The target is a GIY-YIG nuclease from Alphaproteobacteria, possibly just one domain of the full protein. Nucleases of this family cut DNA.

Its sequence is: MSGGWVYIMTNRPDGTLYIGVTADLARRAFQHREPVGEGFTKRYGLRMLIWAEWHDSILLAIQREKTINHWRRSWKVALIVKNNPTWANLYGSLNI

The binder is a nanobody of 125 residues, which starts as: DVQLVESGGGLVQPGGSLRLSCAASGRSFRHRTMGWFRQAPGKAREFVVAINLFGSTKDAVSLEGRFTISRDNAKNTVYLQINSLRPEDTAVYYCASQKPVIGIPLFTVDTFPYWGQGTLVTVSS

Backbone model:
């Protein structure tokens, strides 16, 4: 059974949030940093990876992503700040 | 929802070396930061070394690089290599795991919710 990451991108600390799902976090985070692509993340320059959570089932990751997308912004911010209070770009941590 | 079992502790002479193993059972091993802590008699449990899901490591500066962590994701196993053993290294050594969330910045007892029962290392004179 393949799993997946639920992840959050932003453009700046306390900025615009994008929540997504991927099986390959490093590849997906790289795609968000490139000038290529379409839609919301390119429009708002969402290049900072600030939170990610692994789930052993991609279906559970998708469900988690939909749940988080429905949250109030303050709840999304609390989720991020719990483990990443400085809003550090975690993309570099993928290879630390 | 991960279980950890340490092994490889025992009696060693000062200056010697020892390799501890930690077998993990449960899911998501390769997506977790794993760590080693130790507790000497009468002291608080202290951080030794950790390895994240990408193989990057961080150790406690006071241990002078004598402690090396590695992981084998195929075997769901974490290792601790201890070199140049000193009597003050005598302690129960614990394997511990963080949740499978990236970017947990602190390596403290509070950020590792899953623990083994420990293995005793005794360094005699």
């Amino acid at each position: 059974m393949s799993g997946g990451w639920v992840y959050i991108m932003t453009n700046r600390p306390d900025g615009t949030l994008y929540i997504g799902v991927t099986a390959d976090l490093a590849r997906r985070a790289f795609q968000h940093r490139e000038p290529v692509g379409e839609g919301f993340t390119k429009r708002y320059g969402l290049r900072m990876l600030i939170w990610a959570e692994w789930h052993d089932s991609i279906l559970l990751a998708i469900q988690r992503e939909k749940t988080i997308n429905h949250w109030r912004r303050s709840w999304k911010v609390a989720l991020i700040v719990k483990n990443n209070p400085t809003w550090a770009n975690l993309y570099g941590s993928l290879n630390i | 929802d991960v279980q950890l079992v340490e092994s490889g502790g025992g009696l060693v002479q000062p200056g010697g070396s020892l390799r501890l193993s930690c077998a993990a059972s449960g899911r998501s091993f390769r997506h977790r930061t794993m760590g080693w802590f130790r507790q000497a008699p009468g002291k608080a449990r202290e951080f030794v070394v950790a390895i994240n899901l990408f193989g990057s490591t961080k150790d406690a500066v006071s241990l002078e690089g004598r402690f090396t962590i590695s992981r084998d994701n195929a075997k769901n196993t974490v290792y601790l290599q201890i070199n140049s053993l000193r009597p003050e290294d005598t302690a129960v050594y614990y394997c511990a795991s963080q949740k499978p969330v990236i970017g947990i910045p602190l390596f403290t007892v509070d950020t590792f919710p899953y623990w083994g029962q420990g293995t005793l290392v005794t360094v005699s004179s």

The site is a strand running through the target's Ala52, Glu53 and Trp54, together with nearby Trp5, Asn83, Leu90 and the tail of the chain. At the outset, the nanobody's CDR3 loop lies along that strand, CDR2 covers Trp5 and the tail, and CDR1 reaches Trp54 and Asp56. Numbering is sequential along each chain, with no antibody scheme.

Every structure and binding effect here is a computed prediction, not a measurement. Each round alters the best design so far, which we call the template, and is compared with it.

## Round 1: position 56

We begin in CDR2, with leucine in place of Ser56, which rests against the target's Ile96. Computed binding is essentially unchanged, so we keep the template. Leucine meets the same Ile96, and the extra hydrophobic bulk seems to add little at the very end of the target's chain.

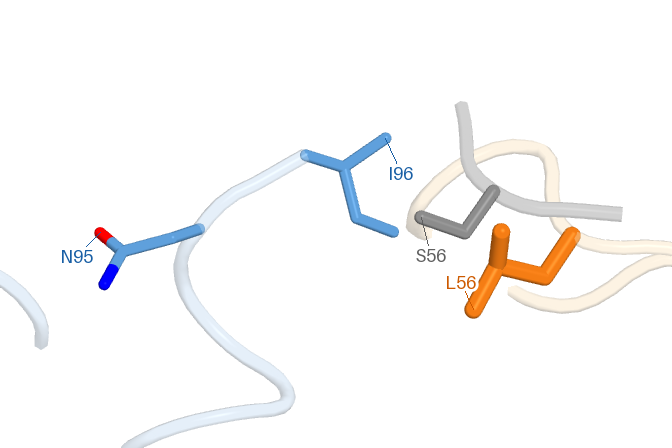
Leucine in place of Ser56, near Asn95 and Ile96, with the old side chain gray, the new one orange and target residues blue. Throughout, dashed lines are the polar contacts of just the one model drawn; some don't hold up in repeat predictions, and the text doesn't count them.

## Round 2: positions 100 and 102

CDR3 takes asparagine in place of Pro100 and tryptophan in place of Ile102. The proline lies against the target's Trp54, the isoleucine against Trp5, Ala52 and Leu90, and both hydrogen-bond to the strand, backbone to backbone.

Computed binding goes down, and the variant has no reliable pose. Tryptophan may be too large, or the loop may miss proline's stiffness; we cannot separate the two.

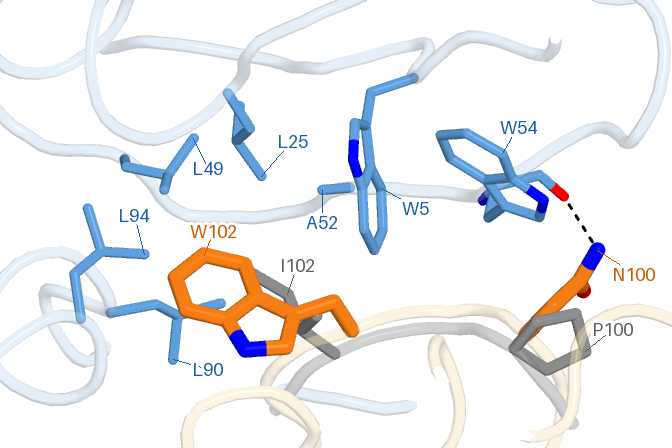
Asparagine in place of Pro100 and tryptophan in place of Ile102, with the target's Trp5, Ala52, Trp54 and Leu90.

## Round 3: position 53

Next comes phenylalanine in place of CDR2's Leu53, which touches the target's Trp5. By the score it is about level, and the template stays. The ring also meets Trp5, while the binder's Arg27 leaves the target's Asp56. In this pose, either hydrophobic side chain appears to serve.

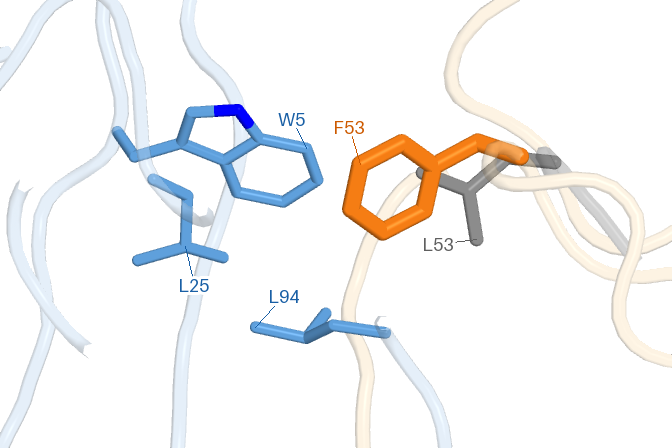
Phenylalanine in place of Leu53, with the target's Trp5, Leu25 and Leu94.

## Round 4: position 27

In CDR1 we have lysine in place of Arg27, which leans on the target's Asp56. Computed binding hardly moves, and arginine stays. Lysine keeps both the contact and the positive charge, which probably explains the tie.

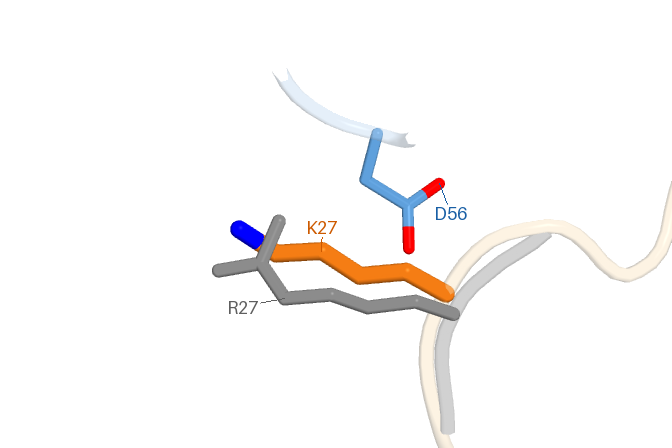
Lysine in place of Arg27, beside the target's Asp56.

## Round 5: position 103

Now consider leucine in place of Gly103, a CDR3 residue that only grazes the target's Asn83 and Leu90. Computed binding goes up sharply, and this becomes the template.

The pose shifts. Leu103 nestles against the target's Ala52 and Leu90 and forms a backbone hydrogen bond with Ala52, the job that the binder's Ile102 did at the start. CDR2 gains hydrogen bonds to the target's Ser93 and Asn95, and its Phe54 reaches Trp5, while CDR1 lets go of Asp56 and Trp5. Leucine probably anchors the loop on a hydrophobic patch that glycine, with no side chain, cannot cover.

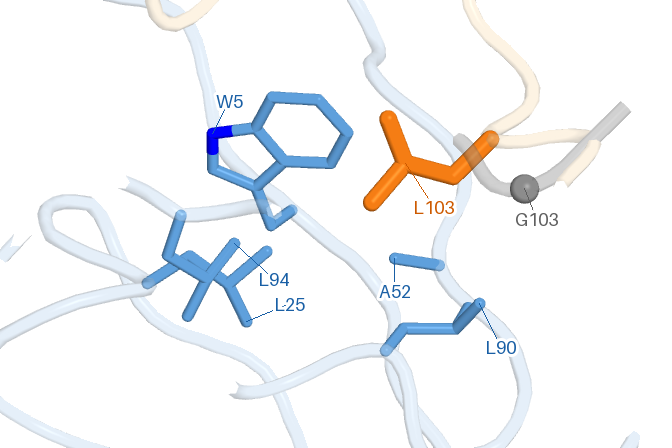
Leucine in place of Gly103, among the target's Trp5, Leu25, Ala52, Leu90 and Leu94.

## Round 6: positions 31 and 54

This round pairs aspartate in place of His31 with valine in place of Phe54. The histidine, in CDR1, sits against the target's Trp54. The phenylalanine, in CDR2, touches Trp5 and Leu94, and its backbone bonds to Asn95.

The pair is far inferior by the score, with no dependable pose. A carboxylate may be a poor partner for the target's tryptophan, but either substitution could be responsible.

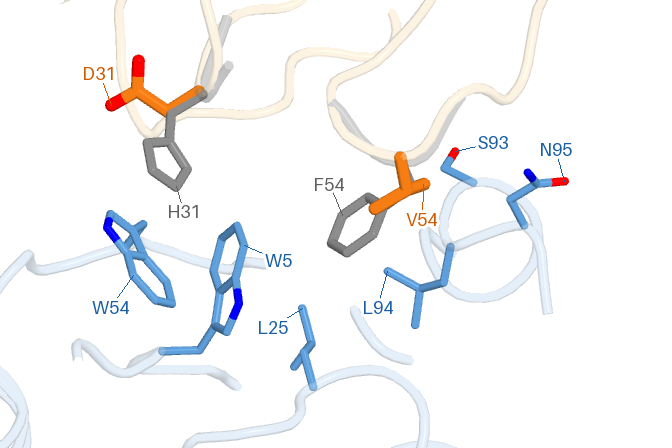
Aspartate in place of His31 and valine in place of Phe54, laid onto the template's pose near the target's Trp5, Trp54 and Leu94.

## Round 7: position 105

Here is tyrosine in place of Pro105, which tucks CDR3 against the target's Asn84, Ala88 and Leu90. Computed binding goes down steeply, and no clear pose emerges. Proline is compact and restricts the backbone, so a large ring may both crowd this spot and loosen the loop.

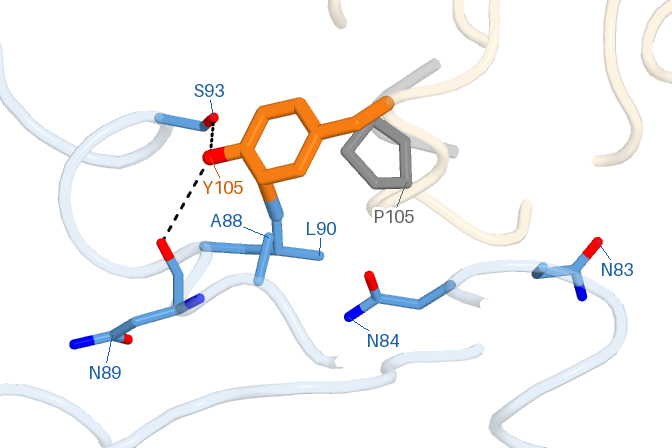
Tyrosine in place of Pro105, near the target's Asn84, Ala88 and Leu90.

## Round 8: position 53

We return to phenylalanine in place of Leu53, still a neighbor of the target's Trp5, this time with Leu103 present. The variant is superior by the score and is carried forward.

Its partner remains Trp5, so the contacts alone do not explain the gain. The shifted pose may let the two aromatic rings meet more favorably. Notice that a substitution that was neutral on one template can matter on another.

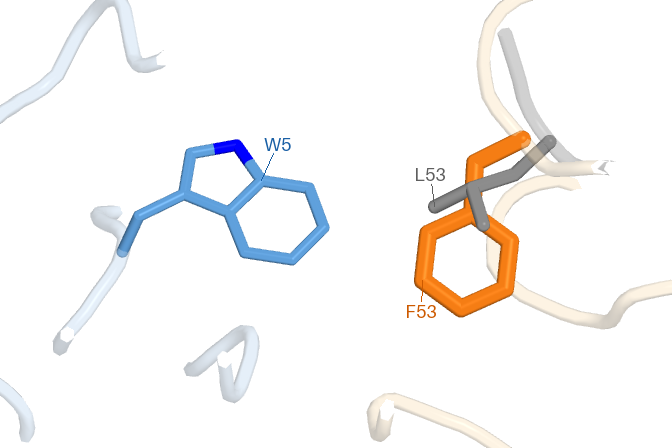
Phenylalanine in place of Leu53, beside the target's Trp5.

## Round 9: positions 102 and 105

CDR3 receives glycine in place of Ile102 and arginine in place of Pro105. The isoleucine now touches the target's Glu53 and Asn83, and the proline Asn84, Ala88 and Leu90.

Computed binding goes down a long way, leaving the pose uncertain. Both substitutions remove nonpolar contact and free the backbone, so either might unsettle the loop.

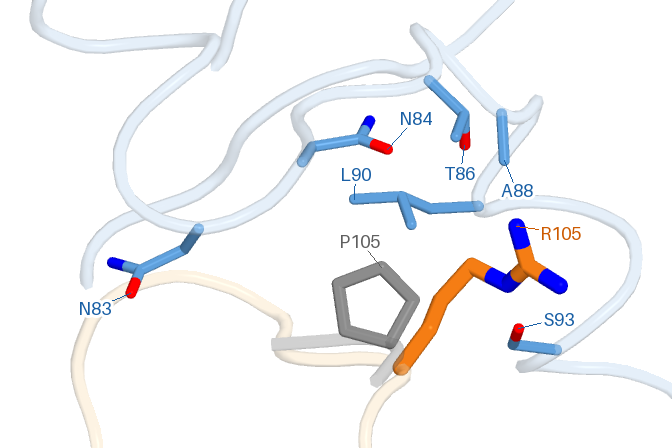
Arginine in place of Pro105, near the target's Asn83, Asn84, Ala88 and Leu90.

## Round 10: positions 54 and 105

Take leucine in place of Phe54, with glutamine in place of Pro105. The phenylalanine spans the target's Trp5, Leu25 and Leu94 and has its backbone bond to Asn95; the proline sits as before.

By the score, this is much inferior. The pose moves, Leu54 keeps only the target's Leu94, and Gln105 finds no lasting partner. Two footholds weaken together, though we can't apportion the loss.

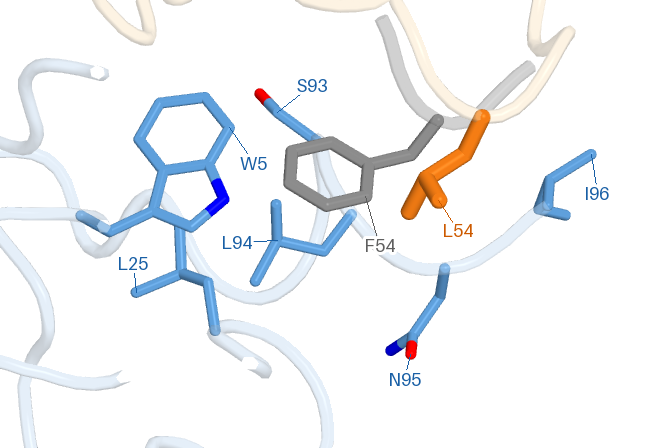
Leucine in place of Phe54, with the target's Trp5, Leu25, Leu94 and Asn95.

## Round 11: positions 31 and 103

The substitutions are tryptophan in place of His31, which contacts the target's Trp54, and phenylalanine in place of Leu103, which rests on and bonds to Ala52.

Computed binding goes down heavily, and the complex cannot be placed with confidence. Both side chains grow, so crowding is plausible at either position.

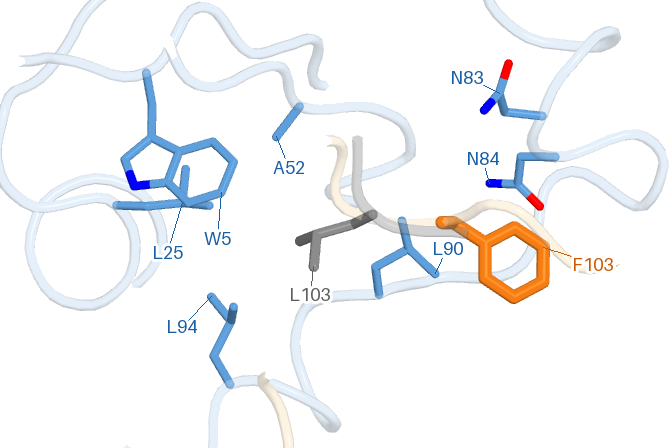
Phenylalanine in place of Leu103, among the target's Trp5, Ala52, Leu90 and Leu94.

## Round 12: positions 54 and 99

Now we have isoleucine in place of Phe54, on the target's Trp5, Leu25 and Leu94, and glutamine in place of Lys99. That CDR3 lysine hydrogen-bonds to the target's Asn83 but lies near the like charge of Lys82.

The result is far inferior by the score, without a trustworthy pose. Any relief of repulsion is apparently outweighed, perhaps by losing the lysine's bond or by altered CDR2 packing.

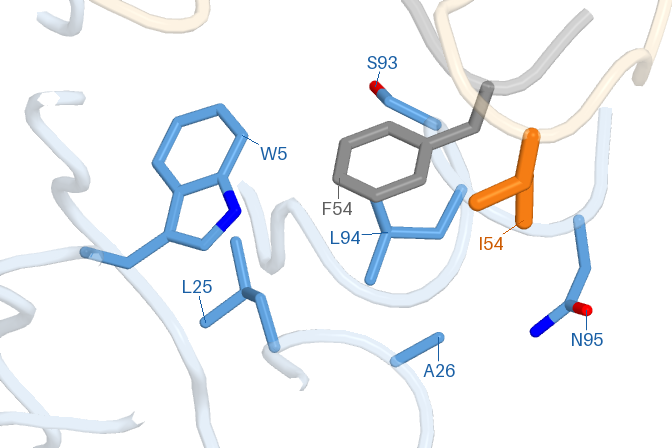
Isoleucine in place of Phe54, near the target's Trp5, Leu25 and Leu94.

## Round 13: position 53

What about isoleucine in place of Phe53, the ring against the target's Trp5? Computed binding goes down. Isoleucine still reaches Trp5, and the binder's Leu103 now does too. Together with round 8, this suggests that in this pose a flat ring suits the tryptophan better than a branched aliphatic chain.

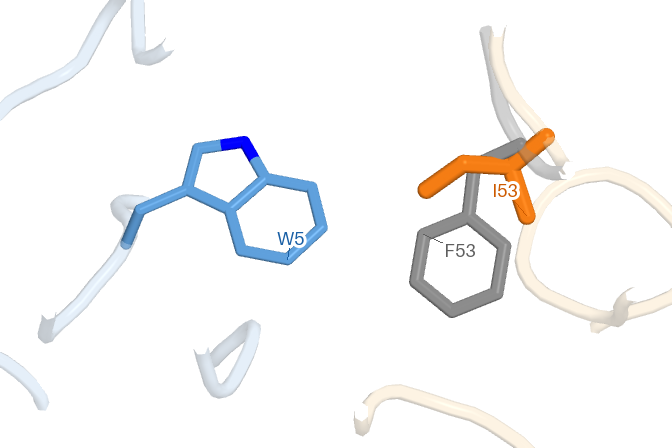
Isoleucine in place of Phe53, beside the target's Trp5.

## Round 14: positions 101 and 104

In CDR3 come arginine in place of Val101 and tyrosine in place of Ile104. The valine lies against the target's Trp54 and pairs with its backbone, and the isoleucine touches Asn83.

Computed binding goes down markedly. Those contacts survive, and Arg101 even adds a salt bridge to the target's Asp56, while the Tyr104 backbone bonds to Ser93. But the binder's Leu103 loses its backbone bond with the target's Ala52. Disturbed strand pairing may cost more than the new polar contacts return.

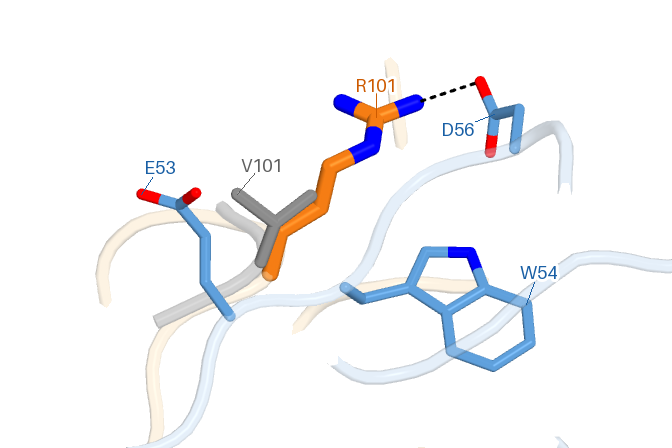
Arginine in place of Val101, with the target's Glu53, Trp54 and Asp56.

## Round 15: position 100

Next is leucine in place of Pro100, a CDR3 residue with no stable target contact in this template. It proves far inferior by the score. Leucine reaches the target's Trp54, but the binder's Val101 stops packing there and touches Glu53 instead. The proline probably matters for shaping the loop so that its neighbor sits well.

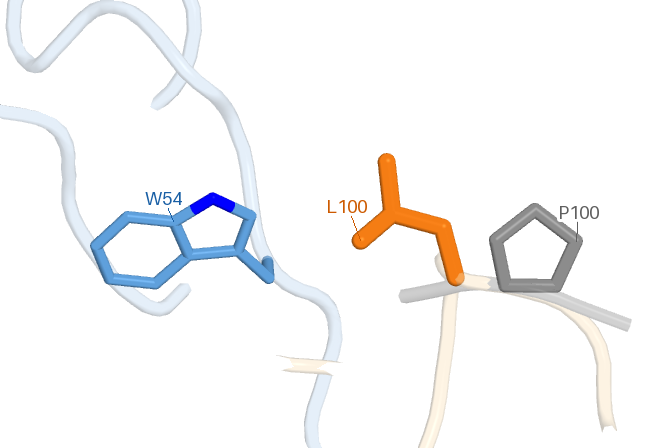
Leucine in place of Pro100, beside the target's Trp54.

## Round 16: position 104

Tyrosine in place of Ile104, which rests on the target's Asn83, now appears alone. Computed binding goes down by a wide margin.

Tyrosine adds a hydrogen bond to Asn83, but the pose shifts. CDR1 regains the target's Asp56, while the binder's Val101 loses its backbone bond with Trp54 and its Phe54 leaves Trp5. The bulky ring seems to displace the loop, and could by itself account for round 14.

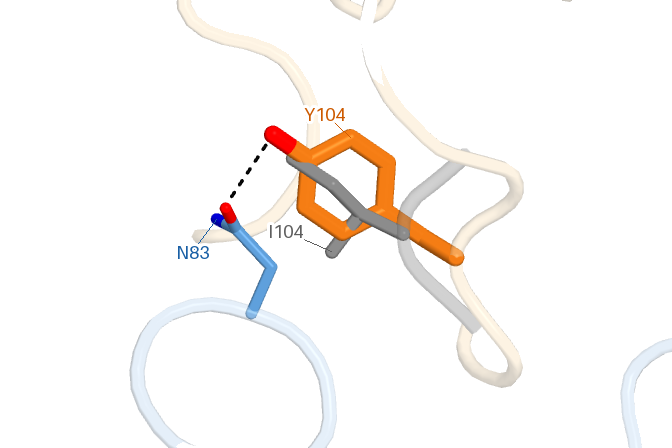
Tyrosine in place of Ile104, beside the target's Asn83.

## Round 17: positions 54 and 101

This round combines valine in place of Phe54 with tyrosine in place of Val101. The phenylalanine covers the target's Trp5, Leu25 and Leu94, and the old valine packs and pairs with Trp54.

Computed binding goes up, and both substitutions enter the template. Val54 gives up the target's Leu25 but keeps Trp5, Leu94 and the backbone bond to Asn95, so a ring is not essential there. Tyr101 preserves both contacts with the target's Trp54, and the binder's Leu103 gains Trp5. Tyrosine may offer Trp54 a broader face, though neither substitution is tested alone.

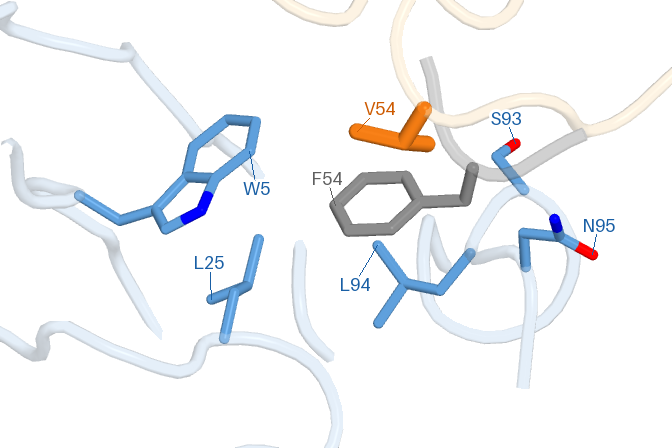
Valine in place of Phe54, with the target's Trp5, Leu25, Leu94 and Asn95.

## Round 18: positions 56 and 101

We have threonine in place of Ser56, now against the target's Ser93, and valine in place of Tyr101, the partner of the target's Trp54.

This variant is greatly inferior by the score. Thr56 adds a hydrogen bond to the backbone of Ser93. Val101 keeps its backbone bond but no longer packs against Trp54, and the binder's His31 loses its hydrogen bond to that tryptophan. This fits a useful role for tyrosine, although threonine may share the blame.

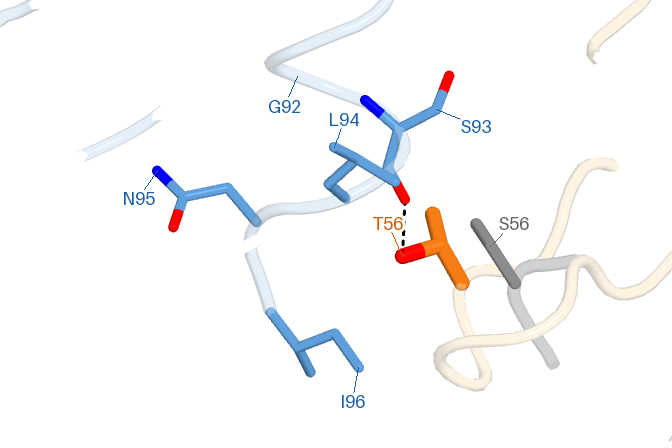
Threonine in place of Ser56, near the target's Ser93, Leu94 and Ile96.

## Round 19: position 100

Leucine in place of Pro100 returns on the newer template, where the proline still has no consistent target contact. Computed binding goes down sharply, and this time no convincing pose is found. Again, the likely loss is proline's control of loop shape.

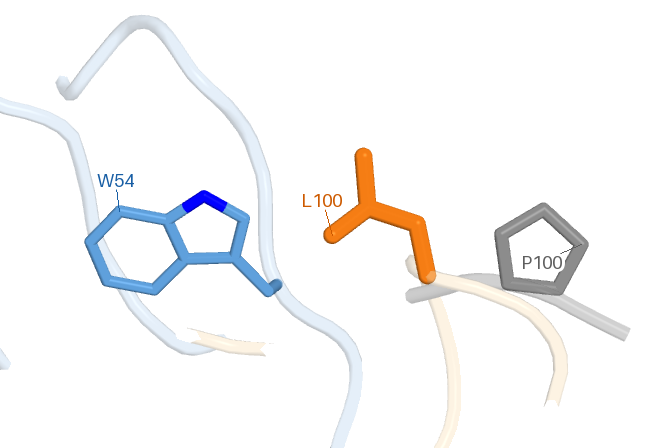
Leucine in place of Pro100, near the target's Trp54.

## The resulting design

The best design is the template from round 17, with Phe53, Val54, Tyr101 and Leu103. It is far superior to the start by the score, and its interface is predicted with confidence.

Its sequence is: DVQLVESGGGLVQPGGSLRLSCAASGRSFRHRTMGWFRQAPGKAREFVVAINFVGSTKDAVSLEGRFTISRDNAKNTVYLQINSLRPEDTAVYYCASQKPYILIPLFTVDTFPYWGQGTLVTVSS

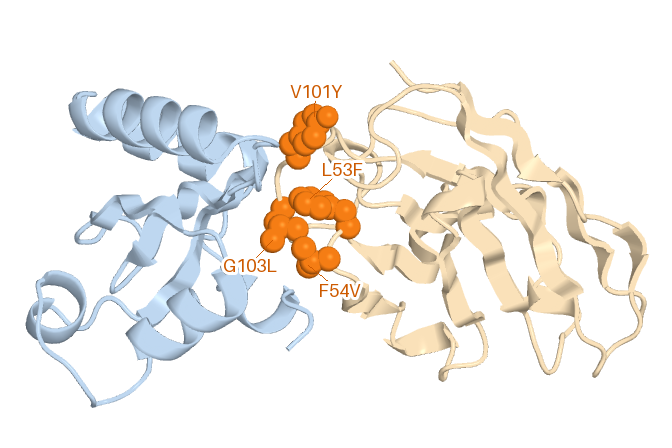
The final complex, with the target pale blue, the binder pale orange and side chains that differ from the start as orange spheres.

So what does this target want? The predictions favor a CDR3 that pairs with its strand, backbone to backbone, from binder position 101 to the target's Trp54 and from 103 to Ala52. Leucine at 103 brings the largest computed gain. Tyrosine appears to suit 101, joining the binder's His31 at Trp54, though the evidence comes from paired substitutions.

In CDR2, they favor an aromatic ring at 53 against the target's Trp5, and a hydrophobic side chain at 54 against Trp5 and Leu94, where valine serves alongside Tyr101. The binder's Ile102 and Ile104 meet the target's Asn83, and its Pro105 fits against Asn84, Ala88 and Leu90.

The predictions argue against replacing the prolines at 100 and 105, even though the first makes no steady contact, and against a bulky ring at 104. Above all, they discourage trading strand pairing or packing on the target's Trp5 and Trp54 for an extra hydrogen bond or salt bridge.